Scientist: Our nanobody covers an acid-rich helical surface and the neighbouring loop and strand of a DUF4936 family protein from Pseudomonadota. Both chains are numbered sequentially, without antibody numbering.

Target: MVSYYIYYRVRPDLAPSAARATLGALQAALARRTGVRGRLLHRADDAATFMEIYDDVSDADRFEDALRDEVDAHRADELLVPGTSRHMERFVPCA

Starting nanobody: QVQLVESGGGLVQAGGSLRLSCTASGRTSSIYAMAWFRQAPGKERDRVSAIRLKSGRTWYHDSVKGRFTISRDNAKNTVYLQMNSLKPEDTAVYYCAAGNWNWNLEESDVDYWGQGTQVTVSS

Structure prediction before any mutation:
Amino acid sequence: MVSYYIYYRVRPDLAPSAARATLGALQAALARRTGVRGRLLHRADDAATFMEIYDDVSDADRFEDALRDEVDAHRADELLVPGTSRHMERFVPCA
Amino acid sequence: QVQLVESGGGLVQAGGSLRLSCTASGRTSSIYAMAWFRQAPGKERDRVSAIRLKSGRTWYHDSVKGRFTISRDNAKNTVYLQMNSLKPEDTAVYYCAAGNWNWNLEESDVDYWGQGTQVTVSS
Repeated sequence: MVSYYIYYRVRPDLAPSAARATLGALQAALARRTGVRGRLLHRADDAATFMEIYDDVSDADRFEDALRDEVDAHRADELLVPGTSRHMERFVPCA
Repeated sequence: QVQLVESGGGLVQAGGSLRLSCTASGRTSSIYAMAWFRQAPGKERDRVSAIRLKSGRTWYHDSVKGRFTISRDNAKNTVYLQMNSLKPEDTAVYYCAAGNWNWNLEESDVDYWGQGTQVTVSS
């Protein structure tokens, strides 16, 4: 099983509610396709820095394909501070 | 693992054309975007063009807009860079690049690089 932690900074000129609406729609589409329910958080001291969390994913390849599709379909890359990226880290249970 | 192999480089006179190809092999379903970078002698490596493989969205550096066209053939796992109206300033090593997660493909976002192919534009 793989857990995903995805963080990035959203453009400060974008309303936070608009960013949350797009990211919420992305996560809803992922849940419909994959059954994986994500969480969306922002940094306590910076409301423009977001974290998407997807815990205990059993079919990592299928989930990752769906995530790429939904990032593209929702144009989630266009929310970001220009020249920055969605940073992904994958974690597995300790042996 | 993904391997990228470029071809199509060479010597061409100013005003001429070249078509570069980059074929991906290995776990190609993980590739989100592909790009061309170039590095001229004594300069930093710069992004030339990029393409999101599934949607076909493209990006071009302003210096090549209208002269270069990036395209894809997903059945062959290949992207192309058609370079028209070449100038001596286009002389560089051209690198194919691929990224698993980001289509804007800054150099730090590149997961896989090709070996590079030389393009030389003579005046």

Colleague: Every structure and binding outcome here is computed, not measured. Each variant is compared with the reference, the best design so far.

Scientist: What does Y32E do, in the binder's CDR1?

Colleague: Tyr32 rests against target Arg68 and Asp72. The variant is predicted to bind far worse, with no reliable pose. Glutamate probably loses the ring's packing while bringing negative charge near Asp72.

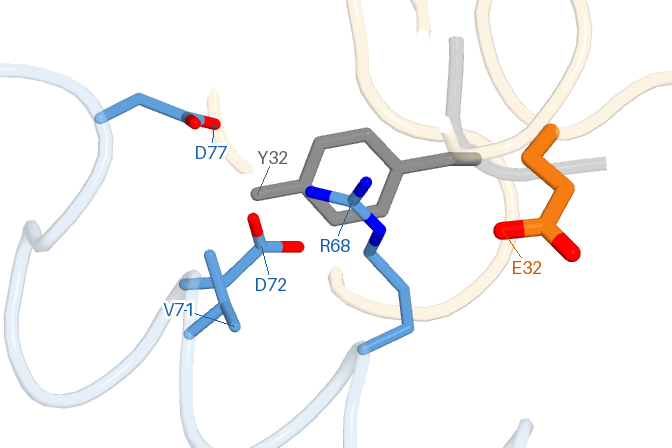
Y32E near target Arg68, Val71, Asp72 and Asp77, with the old side chain gray, the new one orange and target residues blue. Throughout, dashed lines are the polar contacts of just the one model drawn; a bond that most other predictions lack is treated as absent in the text.

Scientist: And R27Q, in the same loop?

Colleague: Arg27 forms a salt bridge with target Asp61. The predicted effect is negative, and the docking becomes uncertain. Neutral glutamine cannot keep that charge pairing, which may explain the loss.

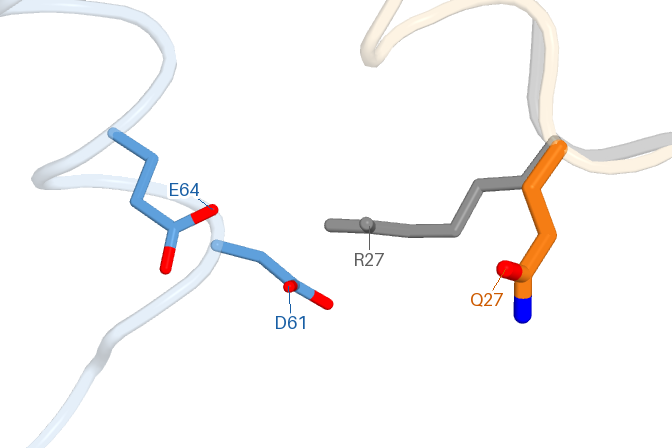
R27Q, laid onto the reference pose, near target Asp61 and Glu64.

Scientist: What about N100G in CDR3?

Colleague: Asn100 only grazes target Arg68. The mutation is predicted to destabilize the complex, and no dependable pose emerges. So faint a contact explains little; glycine may loosen the loop.

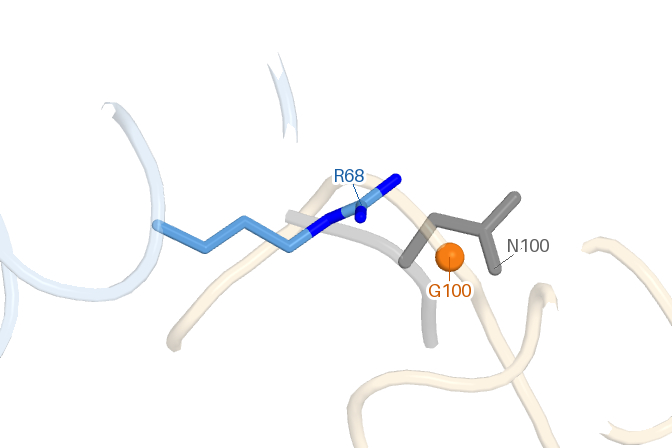
N100G beside target Arg68.

Scientist: How does D109I fare, further along CDR3?

Colleague: Asp109 hydrogen-bonds to target Ser85. Predicted binding is about unchanged. Isoleucine just brushes target Ser85 and His87, while binder Arg52 gains a salt bridge to target Asp77. The hydrogen bond seems dispensable or compensated.

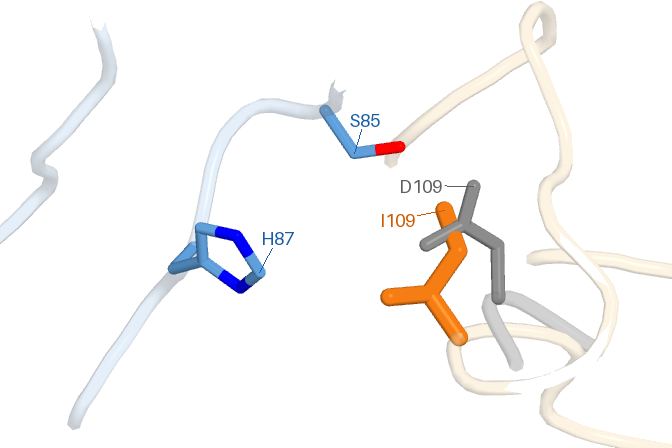
D109I with target Ser85 and His87.

Scientist: What happens with R52N in CDR2?

Colleague: Arg52 lies against target Asp72, forms a salt bridge with it and hydrogen-bonds to the backbone of target Arg68. This variant is predicted to bind worse and lacks a trustworthy pose. Asparagine may lose those interactions without offering useful packing in return.

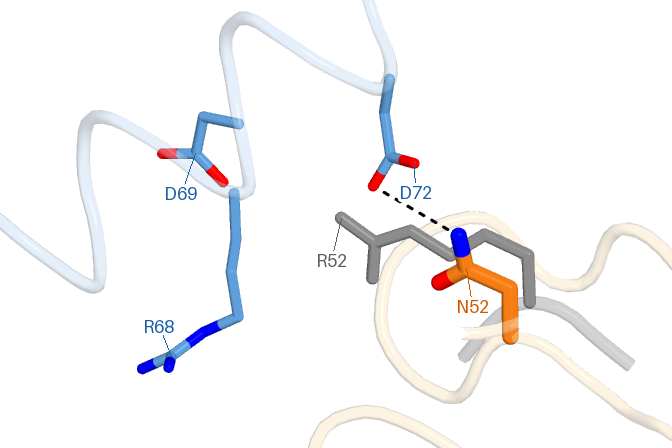
R52N near target Arg68, Asp69 and Asp72.

Scientist: And S30Q in CDR1?

Colleague: Ser30 makes a backbone hydrogen bond to target Arg68. The predicted effect is neutral. Glutamine keeps the bond, presumably because it does not depend on this side chain.

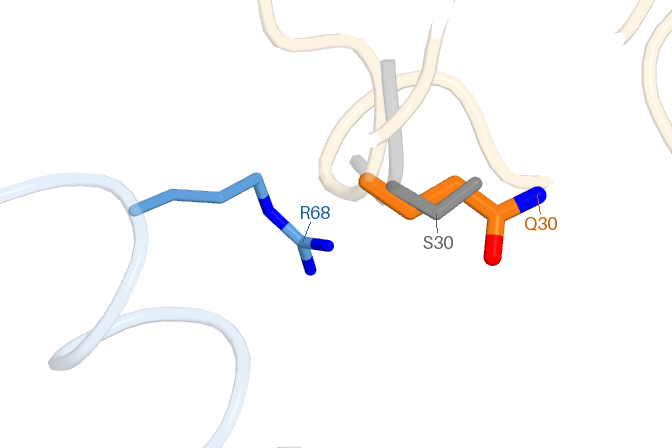
S30Q beside target Arg68.

Scientist: What about S29D next door?

Colleague: Ser29 lightly touches target Asp65 and Arg68. Aspartate is predicted to destabilize the complex, leaving the binder's placement unclear. Repulsion from Asp65 is one possible cause.

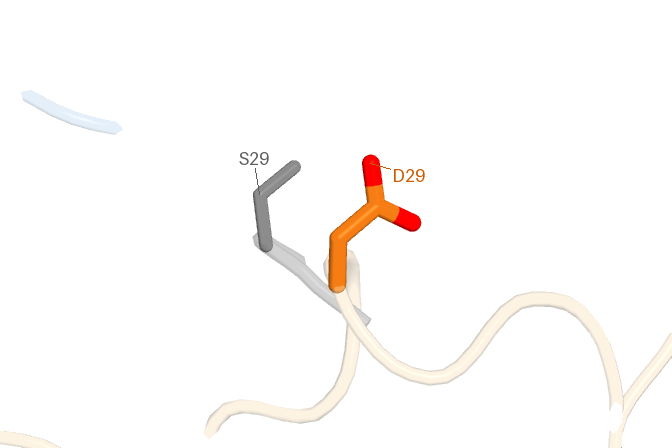
S29D, with no target residue close enough to draw.

Scientist: What does S55R do in CDR2?

Colleague: Ser55 hydrogen-bonds to target Asp72. The variant is predicted to bind about as well as the reference. Arginine gains a salt bridge to Asp72 and a hydrogen bond to its backbone, but sits near the target's positive Arg75. Binder Arg57 loses its own bridge to Asp72, so the changes probably cancel.

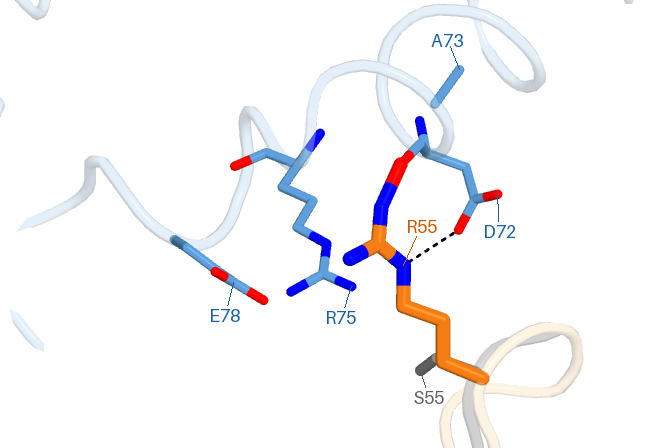
S55R near target Asp72, Ala73, Arg75 and Glu78, with the old binder laid onto the new pose.

Scientist: And N104G in CDR3?

Colleague: Asn104 skims the target loop at Gly83, Thr84 and Ser85. Predicted stability hardly moves. Glycine makes no lasting target contact, suggesting that the asparagine contributes little.

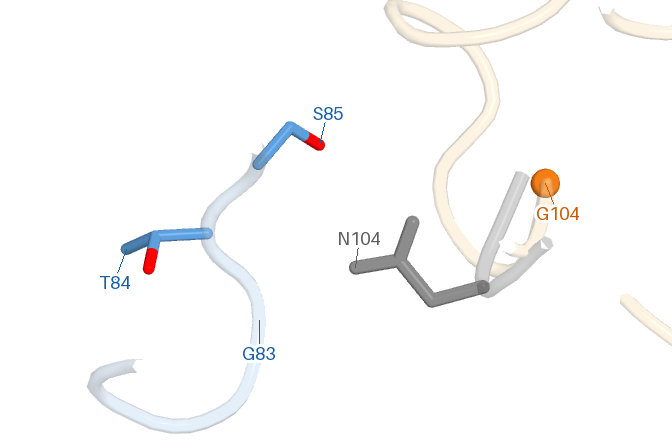
N104G with target Gly83, Thr84 and Ser85.

Scientist: How about its neighbour, W103F?

Colleague: Trp103 leans on target Asp77 and hydrogen-bonds to it. The mutation is predicted to stabilize the complex, so it enters the reference. Phenylalanine loses the bond and only grazes Asp77. The contacts don't explain the gain, though a smaller ring may fit more easily.

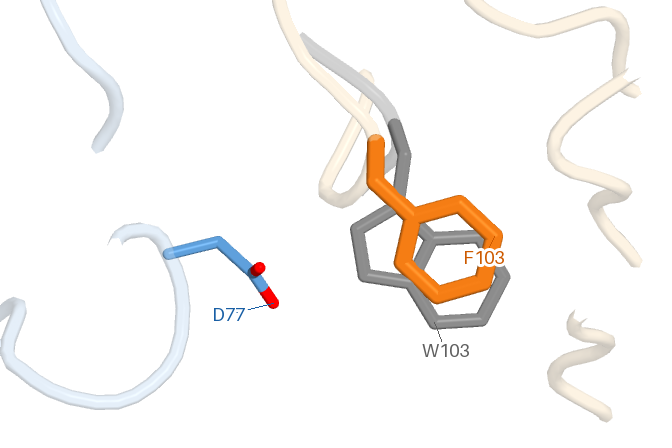
W103F beside target Asp77.

Scientist: On that background, what does R52V do?

Colleague: Here Arg52 forms salt bridges with target Asp69 and Asp72, and lies against the latter. The variant is predicted to bind better and becomes the reference. Valine keeps the packing against Asp72 without any charge pairing, and binder Arg57 loses its bridge to target Glu78. Since asparagine fares differently, albeit on the earlier background, compact nonpolar packing may be what makes up for the charge.

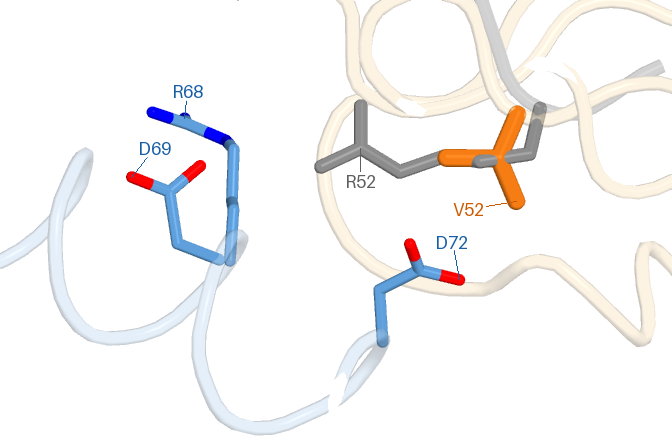
R52V near target Arg68, Asp69 and Asp72.

Scientist: What about V52I/R57F/F103L together?

Colleague: Val52 contacts target Asp72, and Phe103 brushes target Asp77. Arg57, in CDR2, forms salt bridges with both and lies along target Arg75. The predicted effect is strongly negative, with no credible pose. Replacing a positive charge among those acids is a plausible cause, but the mutations cannot be separated.

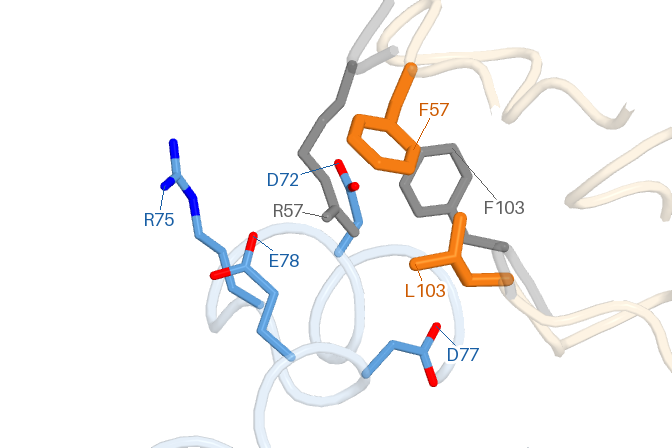
R57F and F103L near target Asp72, Arg75, Asp77 and Glu78.

Scientist: And S29R/W101Q/D109Y?

Colleague: Ser29 grazes target Asp65, and Asp109 hydrogen-bonds to target Ser85. Trp101, in CDR3, nestles against target Glu64, Leu67, Arg68 and Met88. The combination is predicted to destabilize the complex greatly.

Arg29 finds no steady partner. Gln101 hydrogen-bonds to Glu64 and still touches Met88, while Tyr109 bonds to and rests against target His87. Binder Ser30 loses its backbone bond to Arg68. I suspect the new polar contacts cannot replace tryptophan's broad hydrophobic coverage, but no variant isolates that mutation.

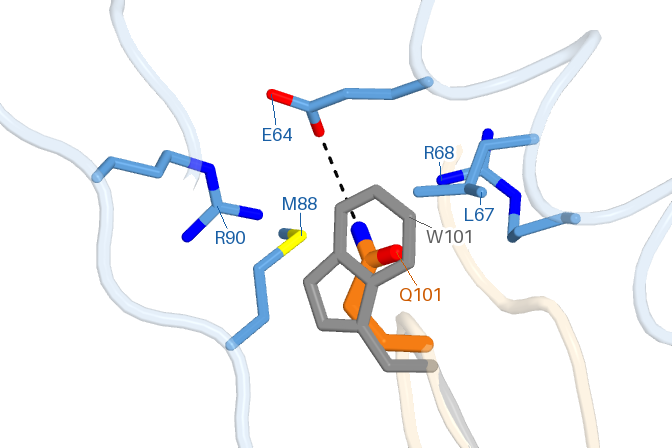
W101Q among target Glu64, Leu67, Arg68, Met88 and Arg90.

Scientist: What does N104P do?

Colleague: In the current reference, Asn104 hydrogen-bonds to the backbone of target Thr84. The predicted effect is positive, and proline is carried forward. It has no persistent target contact, though binder Arg57 regains its bridge to target Glu78. Glycine also lacks contacts yet is neutral on the earlier background, so proline may help by stiffening CDR3 in a suitable shape.

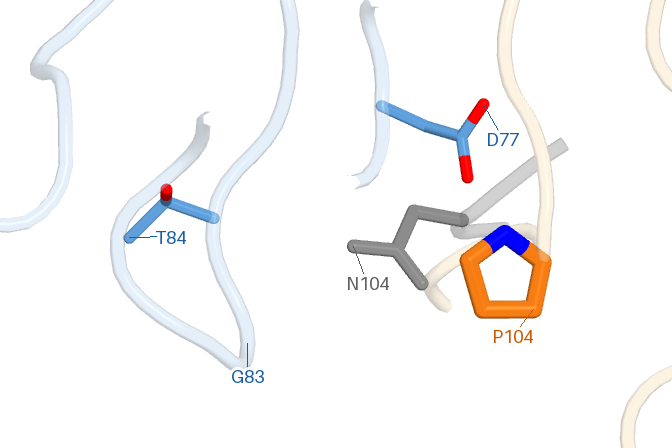
N104P near target Asp77, Gly83 and Thr84.

Scientist: How does Y32F/N102W/E106I fare?

Colleague: Tyr32 sits against target Arg68 and Asp72. In CDR3, Asn102 contacts target Ser85 and Arg86 and hydrogen-bonds to the latter's backbone, while Glu106 touches target Gly83. This variant is predicted to bind better, and all its mutations join the reference.

Phe32 keeps the ring's contacts. Trp102 retains the backbone bond and lies against target Arg86 and Met88, and Ile106 spreads across target Gly83, Thr84 and Ser85. Broader nonpolar packing probably helps, though no single mutation can take the credit.

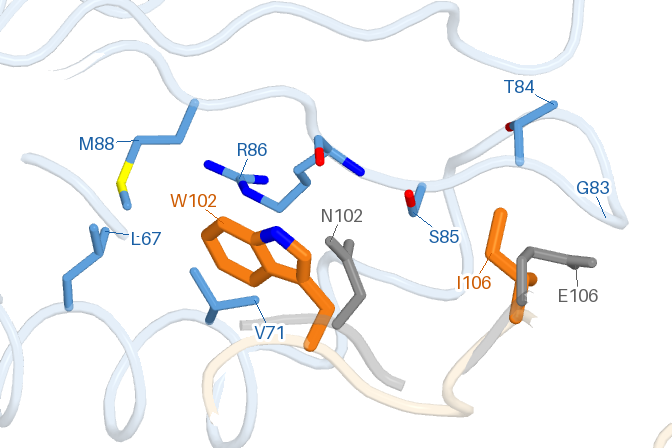
N102W and E106I with target Leu67, Val71, Gly83, Thr84, Ser85, Arg86 and Met88.

Scientist: And F103S?

Colleague: Phe103 has only a faint contact with target Asp77. Serine is predicted to destabilize the complex. It skims target Asp72 and Asp77, while binder Trp102 gains contact with target Leu67 and Val71, and binder Pro104 with Asp77. Those gains don't explain the loss. Perhaps phenylalanine supports the loop, with serine too small and tryptophan bulkier than needed.

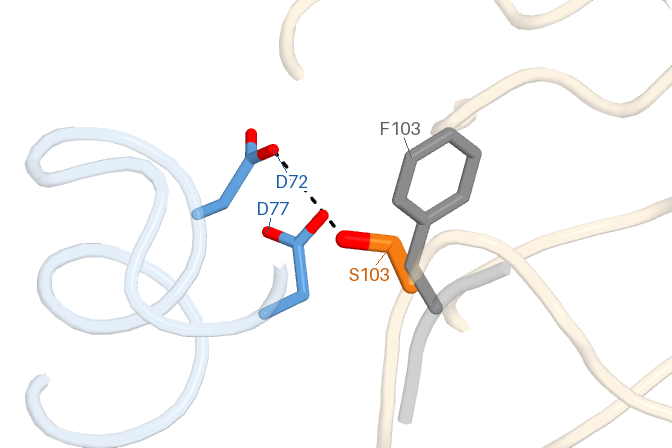
F103S near target Asp72 and Asp77.

Scientist: Which design is best overall?

Colleague: The one carrying Y32F/R52V/N102W/W103F/N104P/E106I. It is predicted to bind far better than the starting nanobody, with a confidently modelled interface.

Its sequence is: QVQLVESGGGLVQAGGSLRLSCTASGRTSSIFAMAWFRQAPGKERDRVSAIVLKSGRTWYHDSVKGRFTISRDNAKNTVYLQMNSLKPEDTAVYYCAAGNWWFPLIESDVDYWGQGTQVTVSS

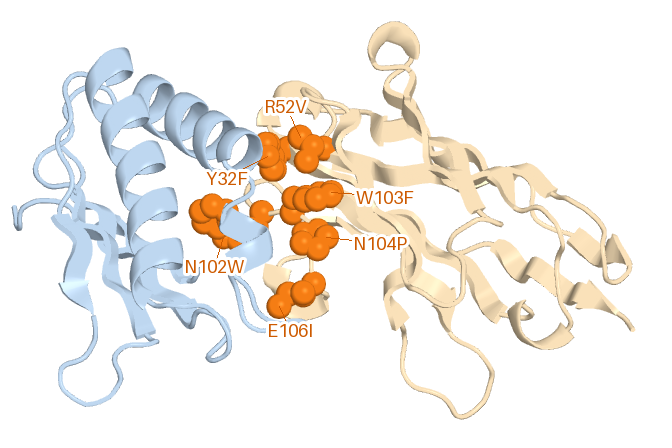
The final complex, with the target pale blue, the binder pale orange and side chains that differ from the start as orange spheres.

Scientist: So what does this target want from a binder?

Colleague: The predictions favor nonpolar packing flanked by well-placed positive charges. On the binder, that means an aromatic ring at 32 against target Arg68 and Asp72, compact valine at 52, and phenylalanine at 103. Trp101 and Trp102 cover the patch around target Met88, while Ile106 and probably a rigid Pro104 suit the neighbouring loop. The support for 101, 102 and 106 comes only from modelled contacts and combined mutations.

They also favor keeping binder Arg27, which pairs with target Asp61 in the starting model. Binder Lys54 pairs with target Asp69, and Arg57 with target Asp72, Asp77 and Glu78, though neither is tested alone. Binder positions 30, 55 and 109 tolerate the single substitutions tried.

The predictions argue against acids at binder 29 or 32, glycine at 100, and small polar residues at 52 or 103. An extra salt bridge or hydrogen bond is not enough by itself to improve predicted binding.